Engineer: The target is large ribosomal subunit protein uL23 from a Candidatus Aenigmatarchaeota archaeon: MAEAVKREKSAAKKVTKAASDKKKSSLPPLTNPWTILQYPHLTEKSIGLVESKNTLVFVVDPRMNKKQVKWAVEHAFSVRVTNVNVLNDRKNRKRAFVTLAKENNALDIATRLGMI

The starting antibody Fv, numbered sequentially along each chain (H: heavy, L: light), is: VH: EVQLQQSGPELVQPGASVKISCKTSGYDISYYAVHWVKQSHGKSLEWIGGISAGFNRISYKQSFKDKATLTVDKSSSTAYMELNSLTSEDSAVYYCATGGLKYWGQGTLVTVSA VL: DILLTQSPAILSVSPGERVSFSCRASQSIMPQLHWFQQRINGSPRLLIEYASVLASGIPSRFSGSGSGTDFTLTINSVESEDIADYYCQQNDKLPRTFGSGTKLEIK

In silico complex, binder last:
Amino acid sequence: MAEAVKREKSAAKKVTKAASDKKKSSLPPLTNPWTILQYPHLTEKSIGLVESKNTLVFVVDPRMNKKQVKWAVEHAFSVRVTNVNVLNDRKNRKRAFVTLAKENNALDIATRLGMI
Amino acid sequence: EVQLQQSGPELVQPGASVKISCKTSGYDISYYAVHWVKQSHGKSLEWIGGISAGFNRISYKQSFKDKATLTVDKSSSTAYMELNSLTSEDSAVYYCATGGLKYWGQGTLVTVSA
Amino acid sequence: DILLTQSPAILSVSPGERVSFSCRASQSIMPQLHWFQQRINGSPRLLIEYASVLASGIPSRFSGSGSGTDFTLTINSVESEDIADYYCQQNDKLPRTFGSGTKLEIK
């Protein structure tokens, strides 16, 4: 509980500064989360993860790392992310498994994406 | 290519019911909710509700909860909307849409005769 | 419910002109705000997702911007095929709602 609150405040603070400063990285600047989040990855398994694991699966820009994906989801949906796992597929697409903190419901995000 | 094909126009009497079909192809119907949208002549679009076969969930705009019933048949990849107790205020074009409203059917004109 | 008010109701412009469509939300929303085109006798066609992301297959003369309560669709150089009604639509809060619409006329 306390760690989640601290992490959320730290992430929000960092994002505000990054957005205003156009910070450099080895990759494109983190100024628009929707350039990182391409579309939901939809299979029977990934749909099940929404309810069973509070987890959303996105196809993301393959140049992005876990931290950048976490930033994108947190800012696109105003949620706190506790875990991101990434996987590259055979077609050079990167899939990100994004687990939300328990105070956030992945089902609400699925609704905003039109999955529900 | 994602396609949504709706059933044809309906001319019905007040008090009757109508069931509009929306056959989907080009994707698995379980992956996105099928949404239904009403457009009265010369008016804006109004969301009626959505049905998710993948999540086994149905949502309705409150004003349509007693008017519309949404169902889906996964085996035929077809979503349905039934409108009951029709009045002249229900005369409209009804659309189905999916992919988060990216793909739309051609619309079904429902005319409730006086 | 989130009310989306579009202004003006009618825009009348010449080909090649730049036009902007306004959509104002009754309260602040996340930019789950989308723009649709509807030609006469046609179904809605998605133009812009998430306030600013150009949908697949849409000409680059279309763009979107905005956040909070104020959102804008822009056509940089209007073409005759752009004669249509334009609607904004939000997914941030249920029920999903559409704007009142703006009709684009070409002189």

Analyst: Every structure and every effect on binding described here comes from computation, not experiment.

Engineer: What does H:Phe55→Leu/L:Gln32→Phe/L:Asp92→Glu/L:Arg96→Tyr do?

Analyst: It underperforms badly in silico, so the start remains the working design. Originally, H:Phe55 covers a largely hydrophobic target patch including Ile47, Val50, Leu107, Met115 and Ile116. L:Gln32 and L:Asp92 meet target Arg112, while L:Arg96 hydrogen-bonds to the target backbone. The variant has no reliable placement, so no single change can be blamed.

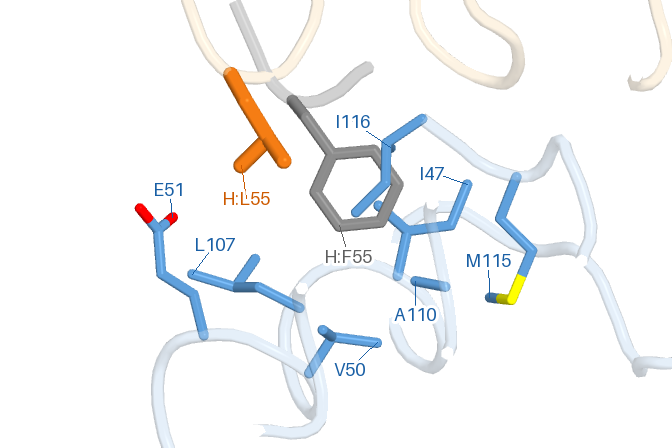
H:Phe55→Leu beside target Ile47, Val50, Leu107, Met115 and Ile116, with the old side chain gray, the new one orange and target residues blue. Throughout, dashed lines are the polar contacts of just the one model drawn; the text goes by what most predictions agree on, which may be fewer bonds.

Engineer: And L:Gln32→Phe alone?

Analyst: That is predicted to stabilize the complex and gives the new working design. Glutamine rested only against target Arg112, whereas phenylalanine also reaches Trp34 and Phe77. Joining those aromatic rings probably outweighs a lost hydrogen bond from H:Ser52 and the approach of positive L:Lys93 to target Arg112.

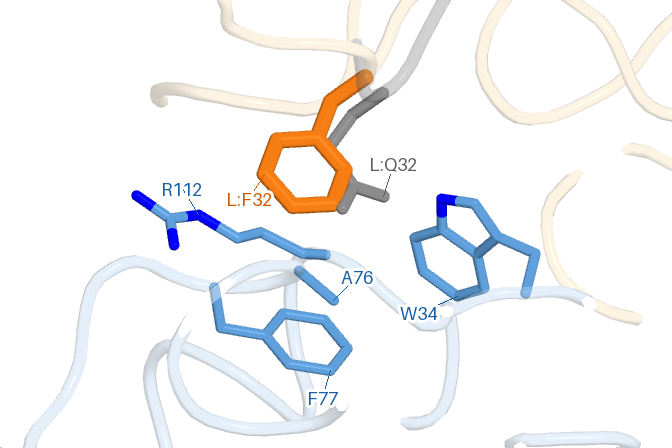
L:Gln32→Phe with target Trp34, Ala76, Phe77 and Arg112.

Engineer: How does H:Phe55→Leu/H:Arg57→Lys/H:Gly100→Asn/L:Asp92→Glu fare?

Analyst: It is expected to hurt greatly and is dropped. H:Lys57 and L:Glu92 preserve the salt bridges to target Glu51 and Arg112, and H:Asn100 adds a hydrogen bond to the latter's backbone. However, H:Leu55 loses target Val50, and H:Lys57 and L:Arg96 lose Ile116. Poorer coverage of the hydrophobic patch may be responsible, though nothing is isolated.

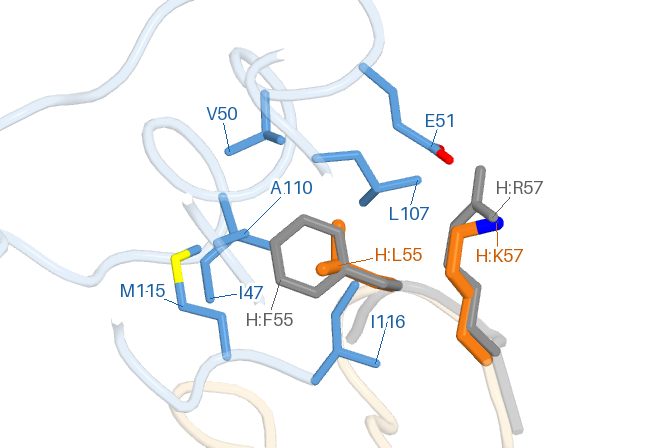
H:Phe55→Leu/H:Arg57→Lys with target Ile47, Val50, Glu51, Leu107 and Ile116.

Engineer: What about L:Met30→Leu/L:Arg96→Tyr?

Analyst: The pair is predicted to be harmful, so it is set aside. Leucine gives up methionine's contact with target Phe77 and Ser78. Tyrosine keeps arginine's hydrogen bond to the backbone of target Thr111, but not that to Ile116. Either loss might matter in this setting.

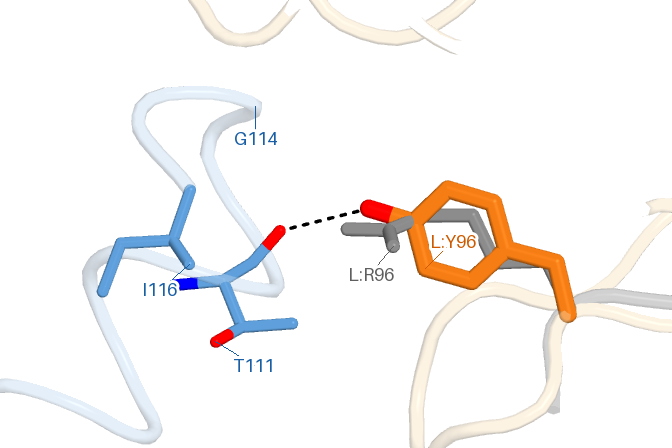
L:Arg96→Tyr with target Thr111, Gly114 and Ile116.

Engineer: What happens with L:Asn91→Ser?

Analyst: It is predicted to be harmless, without real benefit, and is not kept. Asparagine only grazes target Arg112, while the smaller serine hydrogen-bonds to its backbone. That bond may simply replace one with water.

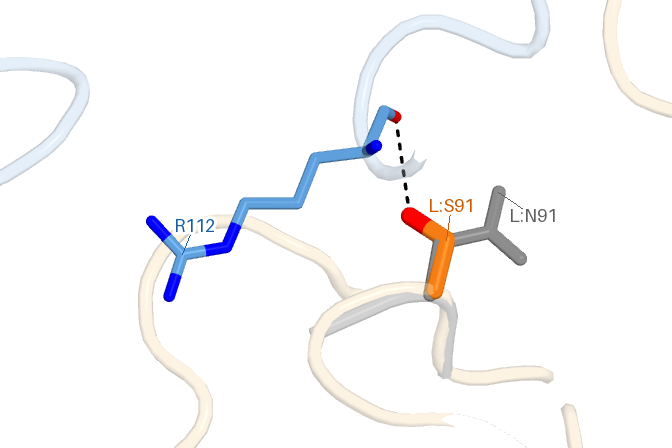
L:Asn91→Ser with target Arg112.

Engineer: And L:Met30→Leu/L:Asn91→Ser together?

Analyst: They come out about level in silico, and the working design stands. Serine again bonds to the backbone of target Arg112, and H:Ser52 regains its bond to target Met115. Branched leucine only brushes target Phe77 and Ser78, where the longer methionine lay. These differences may be minor or may cancel.

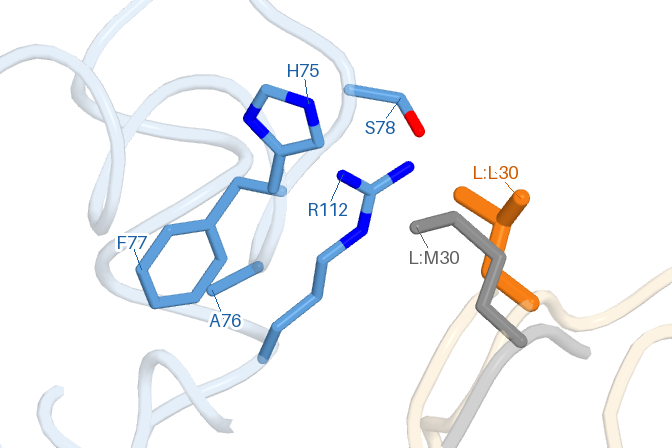
L:Met30→Leu with target Phe77, Ser78 and Arg112.

Engineer: What comes of H:Phe55→Ser/H:Gly100→Asn?

Analyst: This is predicted to destabilize the complex severely and is discarded. No trustworthy arrangement emerges to show the new contacts. A small polar serine would plausibly leave the hydrophobic patch under H:Phe55 uncovered, but asparagine also adds bulk where glycine skimmed target Leu113 and Gly114.

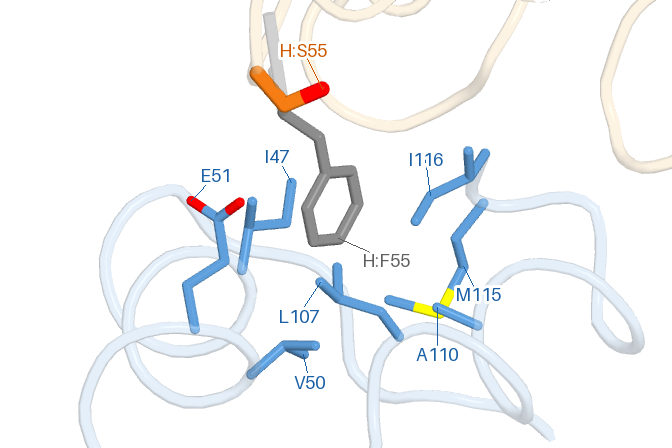
H:Phe55→Ser, overlaid on the earlier design's pose, with target Ile47, Val50, Leu107, Met115 and Ile116.

Engineer: How about H:Gly54→Phe?

Analyst: It underperforms in silico, so glycine stays. Glycine hardly reaches target Ile47, while phenylalanine lies against it and Glu44. The added contact does not explain the result; perhaps this loop needs glycine's backbone freedom.

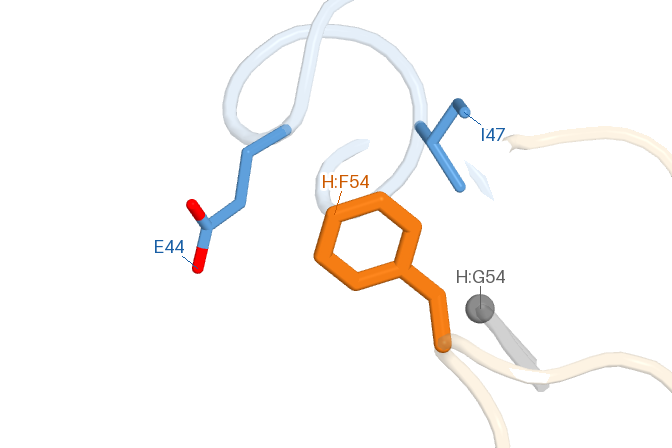
H:Gly54→Phe with target Glu44 and Ile47.

Engineer: What does L:Met30→Leu do by itself?

Analyst: It is expected neither to help nor to hurt, and methionine remains. Leucine loses target Phe77 and scarcely meets Ser78, suggesting that methionine's packing there contributes little. It also points to L:Arg96→Tyr, alone or in combination, as the cost in their earlier pairing.

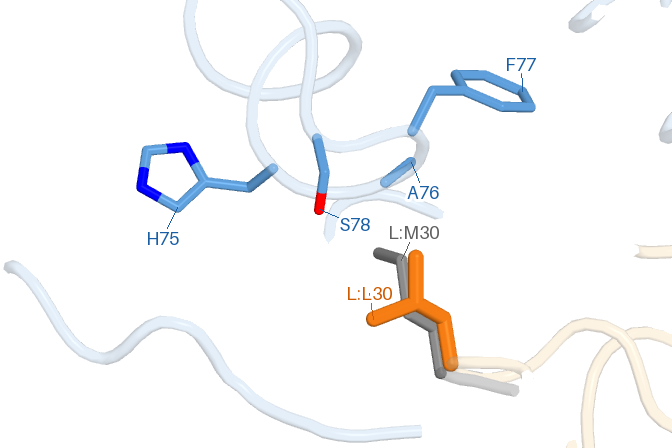
L:Met30→Leu with target His75, Ala76, Phe77 and Ser78.

Engineer: And H:Tyr31→Met/H:Tyr32→Phe/L:Phe32→Tyr/L:Arg96→Val?

Analyst: That set is predicted to be very harmful and is dropped. L:Tyr32 keeps the aromatic packing and adds hydrogen bonds to target Arg112 and the backbone of Ala76 and Phe77. But H:Met31 loses target Thr43 and Ile47, H:Phe32 trades Leu42, Gly114 and Met115 for Pro40, and the short, nonpolar L:Val96 cannot replace arginine's hydrogen bonds. Together those losses probably dominate.

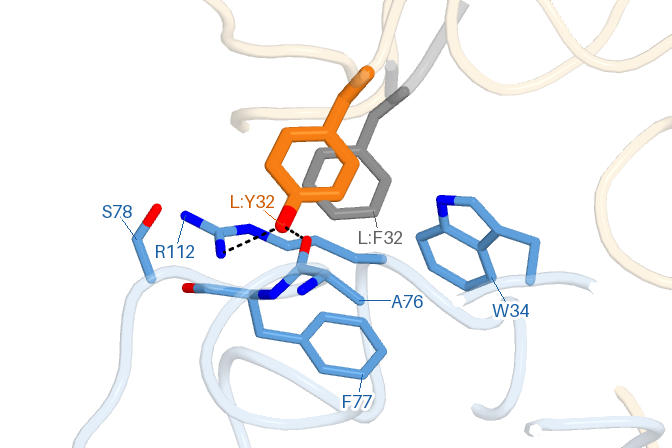
L:Phe32→Tyr with target Trp34, Ala76, Phe77 and Arg112.

Engineer: How does H:Tyr31→Lys/L:Asn91→Ser compare?

Analyst: It outperforms the working design in silico, and both changes carry forward. Lysine retains target Leu42 but releases Thr43 and Ile47, while neighboring H:Tyr32 gains target Pro40. Serine packs against target Arg112 and bonds to its backbone. Since serine alone was neutral, lysine or the pairing seems responsible, though the contacts offer no clear reason.

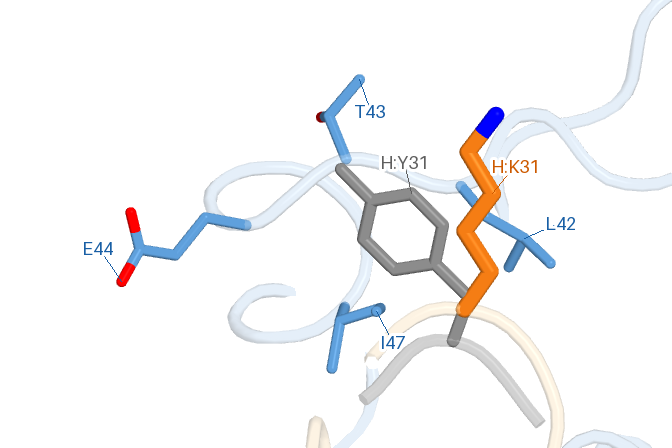
H:Tyr31→Lys with target Leu42, Thr43, Glu44 and Ile47.

Engineer: What about H:Tyr32→Met/H:Arg57→Lys/L:Phe32→Tyr/L:Val53→Glu?

Analyst: Strong destabilization is predicted, so none is adopted. H:Met32 loses target Pro40, and L:Tyr32 loses Trp34. H:Lys57 retains arginine's partners, while L:Glu53 stays against target Trp34 and hydrogen-bonds to target Asn32. Removing a ring from that tryptophan while placing a charge beside it may be costly, but the blame cannot be divided.

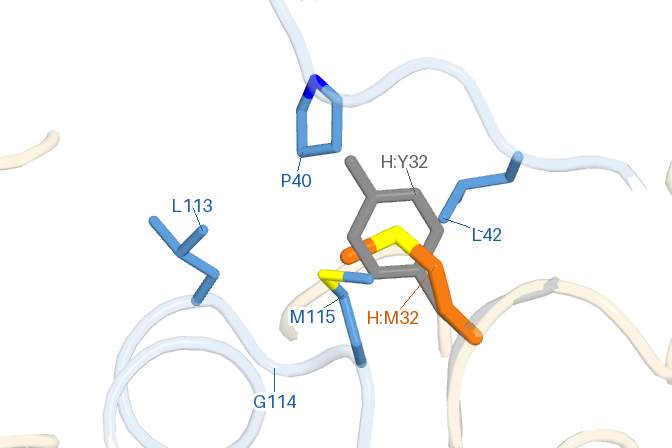
H:Tyr32→Met with target Pro40, Leu42, Gly114 and Met115.

Engineer: What follows from L:Phe32→Leu/L:Ser91→Lys/L:Asp92→Asn/L:Arg96→Met?

Analyst: It is expected to hurt severely, leaving the working design unchanged. Its placement is too uncertain to read contacts from. Around target Arg112, it removes an aromatic ring and a salt-bridging acid while adding a positive charge, a plausible mismatch. Methionine also lacks arginine's side-chain hydrogen-bond donors.

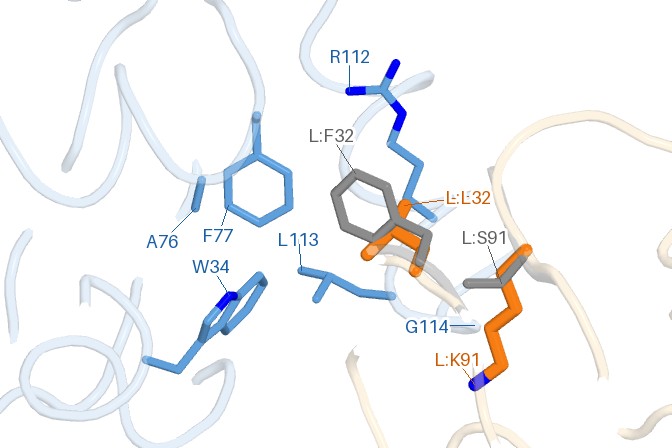
L:Phe32→Leu/L:Ser91→Lys, overlaid on the earlier design's pose, with target Trp34, Phe77, Arg112 and Leu113.

Engineer: And H:Lys31→Tyr/L:Met30→Leu/L:Pro31→Gly/L:Arg96→Tyr?

Analyst: This combination is predicted to be helpful and becomes the working design. The restored H:Tyr31 lies on target Thr43, Glu44 and Ile47 instead of lysine's Leu42. H:His35 gains a hydrogen bond to the backbone of target Gly114 and H:Ser52 meets Ile116, while H:Tyr32 retains only Leu42.

L:Leu30 loosens contact with target Phe77 and Ser78, L:Gly31 loses proline's faint touch on Trp34, and L:Tyr96 bonds to Thr111 but not Ile116. The same leucine and light-chain tyrosine underperformed together earlier, so context appears to matter. Glycine may let the loop settle differently, but no design isolates it.

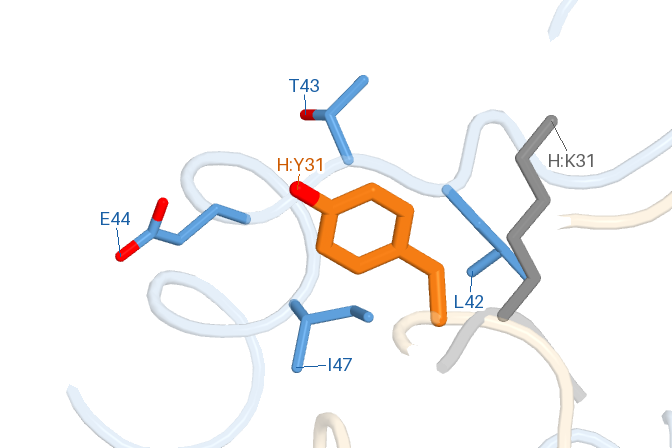
H:Lys31→Tyr with target Leu42, Thr43, Glu44 and Ile47.

Engineer: What does L:Leu94→Phe do?

Analyst: It makes little difference in silico, and leucine stays. The larger ring keeps target Thr111 and also reaches Ile116. That residue already has several binder partners, so another may add little.

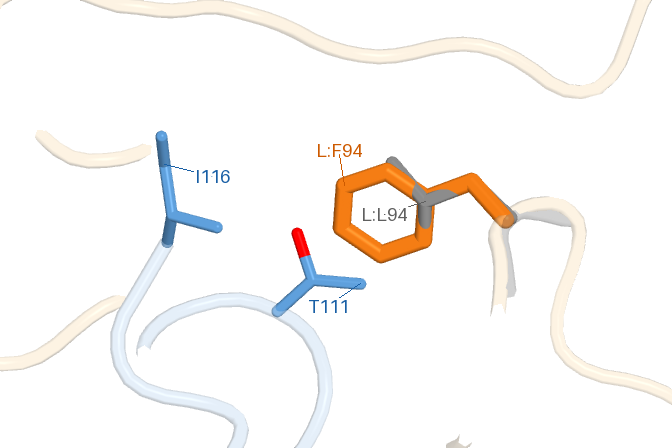
L:Leu94→Phe with target Thr111 and Ile116.

Engineer: How about H:Gly54→Met/H:Arg57→Leu?

Analyst: The pair is expected to hurt and is not retained. Methionine makes fuller contact with target Ile47, but leucine keeps only Ile116, losing Leu107 and the salt bridge to Glu51. The missing charge pair, the loss of glycine, or both could account for it.

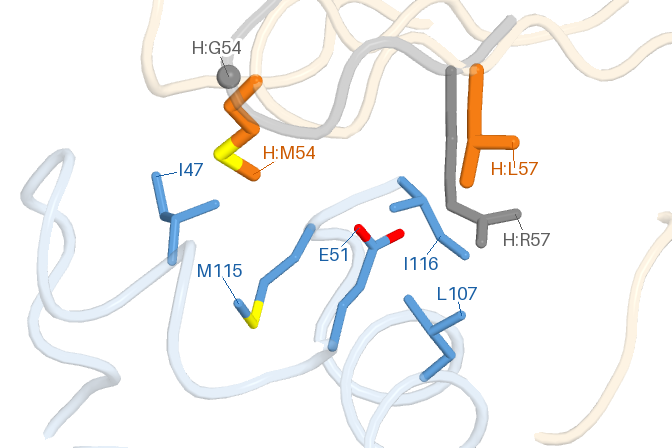
H:Gly54→Met/H:Arg57→Leu with target Ile47, Glu51, Leu107 and Ile116.

Engineer: And H:Ala33→Phe/H:Phe55→Val/L:Phe32→Tyr/L:Tyr50→Phe?

Analyst: It underperforms by a wide margin in silico and is dropped. Without a dependable model of the complex, any explanation is tentative. Valine may be too small for the hydrophobic patch, and H:Phe33 may crowd target Ile116, where alanine fitted. The light-chain changes also alter the rings beside target Trp34.

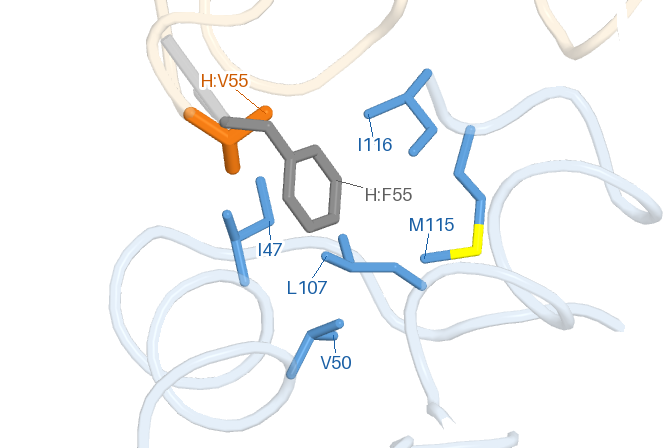
H:Phe55→Val, overlaid on the earlier design's pose, with target Ile47, Val50, Leu107, Met115 and Ile116.

Engineer: Which design is best overall?

Analyst: The one carrying L:Met30→Leu/L:Pro31→Gly/L:Gln32→Phe/L:Asn91→Ser/L:Arg96→Tyr, with the heavy chain back at its original sequence. It far outperforms the start in silico, and its interface is confidently modelled. Its sequence is: VH: EVQLQQSGPELVQPGASVKISCKTSGYDISYYAVHWVKQSHGKSLEWIGGISAGFNRISYKQSFKDKATLTVDKSSSTAYMELNSLTSEDSAVYYCATGGLKYWGQGTLVTVSA VL: DILLTQSPAILSVSPGERVSFSCRASQSILGFLHWFQQRINGSPRLLIEYASVLASGIPSRFSGSGSGTDFTLTINSVESEDIADYYCQQSDKLPYTFGSGTKLEIK

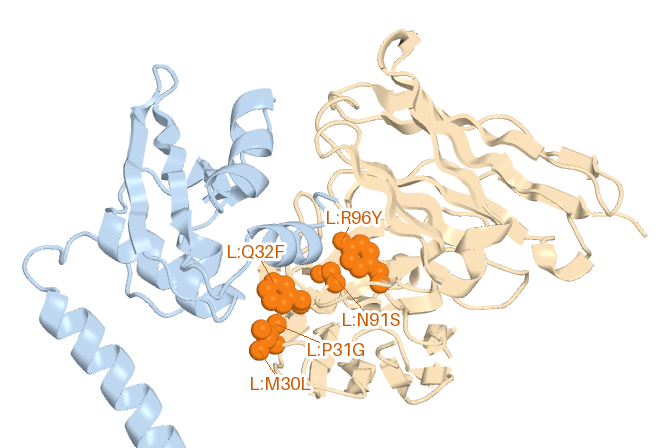
The whole final complex, with the target pale blue, the binder pale orange and side chains that differ from the start as orange spheres.

Engineer: So what does this target want from a binder?

Analyst: The predictions favor aromatic rings on its hydrophobic patches. L:Phe32, against target Trp34, Phe77 and Arg112, is the only improvement isolated to one change, and L:Tyr50 and L:Val53 help cover the tryptophan. H:Phe55 spans target Ile47, Val50, Leu107, Met115 and Ile116. Every design that shrinks it fares far worse, although each also carries other changes.

Around those rings, the favored designs keep complementary charges, with H:Arg57 facing target Glu51 and L:Asp92 facing Arg112. They also offer hydrogen bonds to the target's backbone near its C-terminus, through H:His35, L:Ser91 and, depending on context, L:Tyr96 or L:Arg96. L:Met30 and L:Leu94 tolerate the hydrophobic replacements tried.

The predictions argue against bulk in place of H:Gly54 and, less directly, against removing the salt bridges or adding positive charge near target Arg112. Extra contacts alone do not ensure better predicted binding.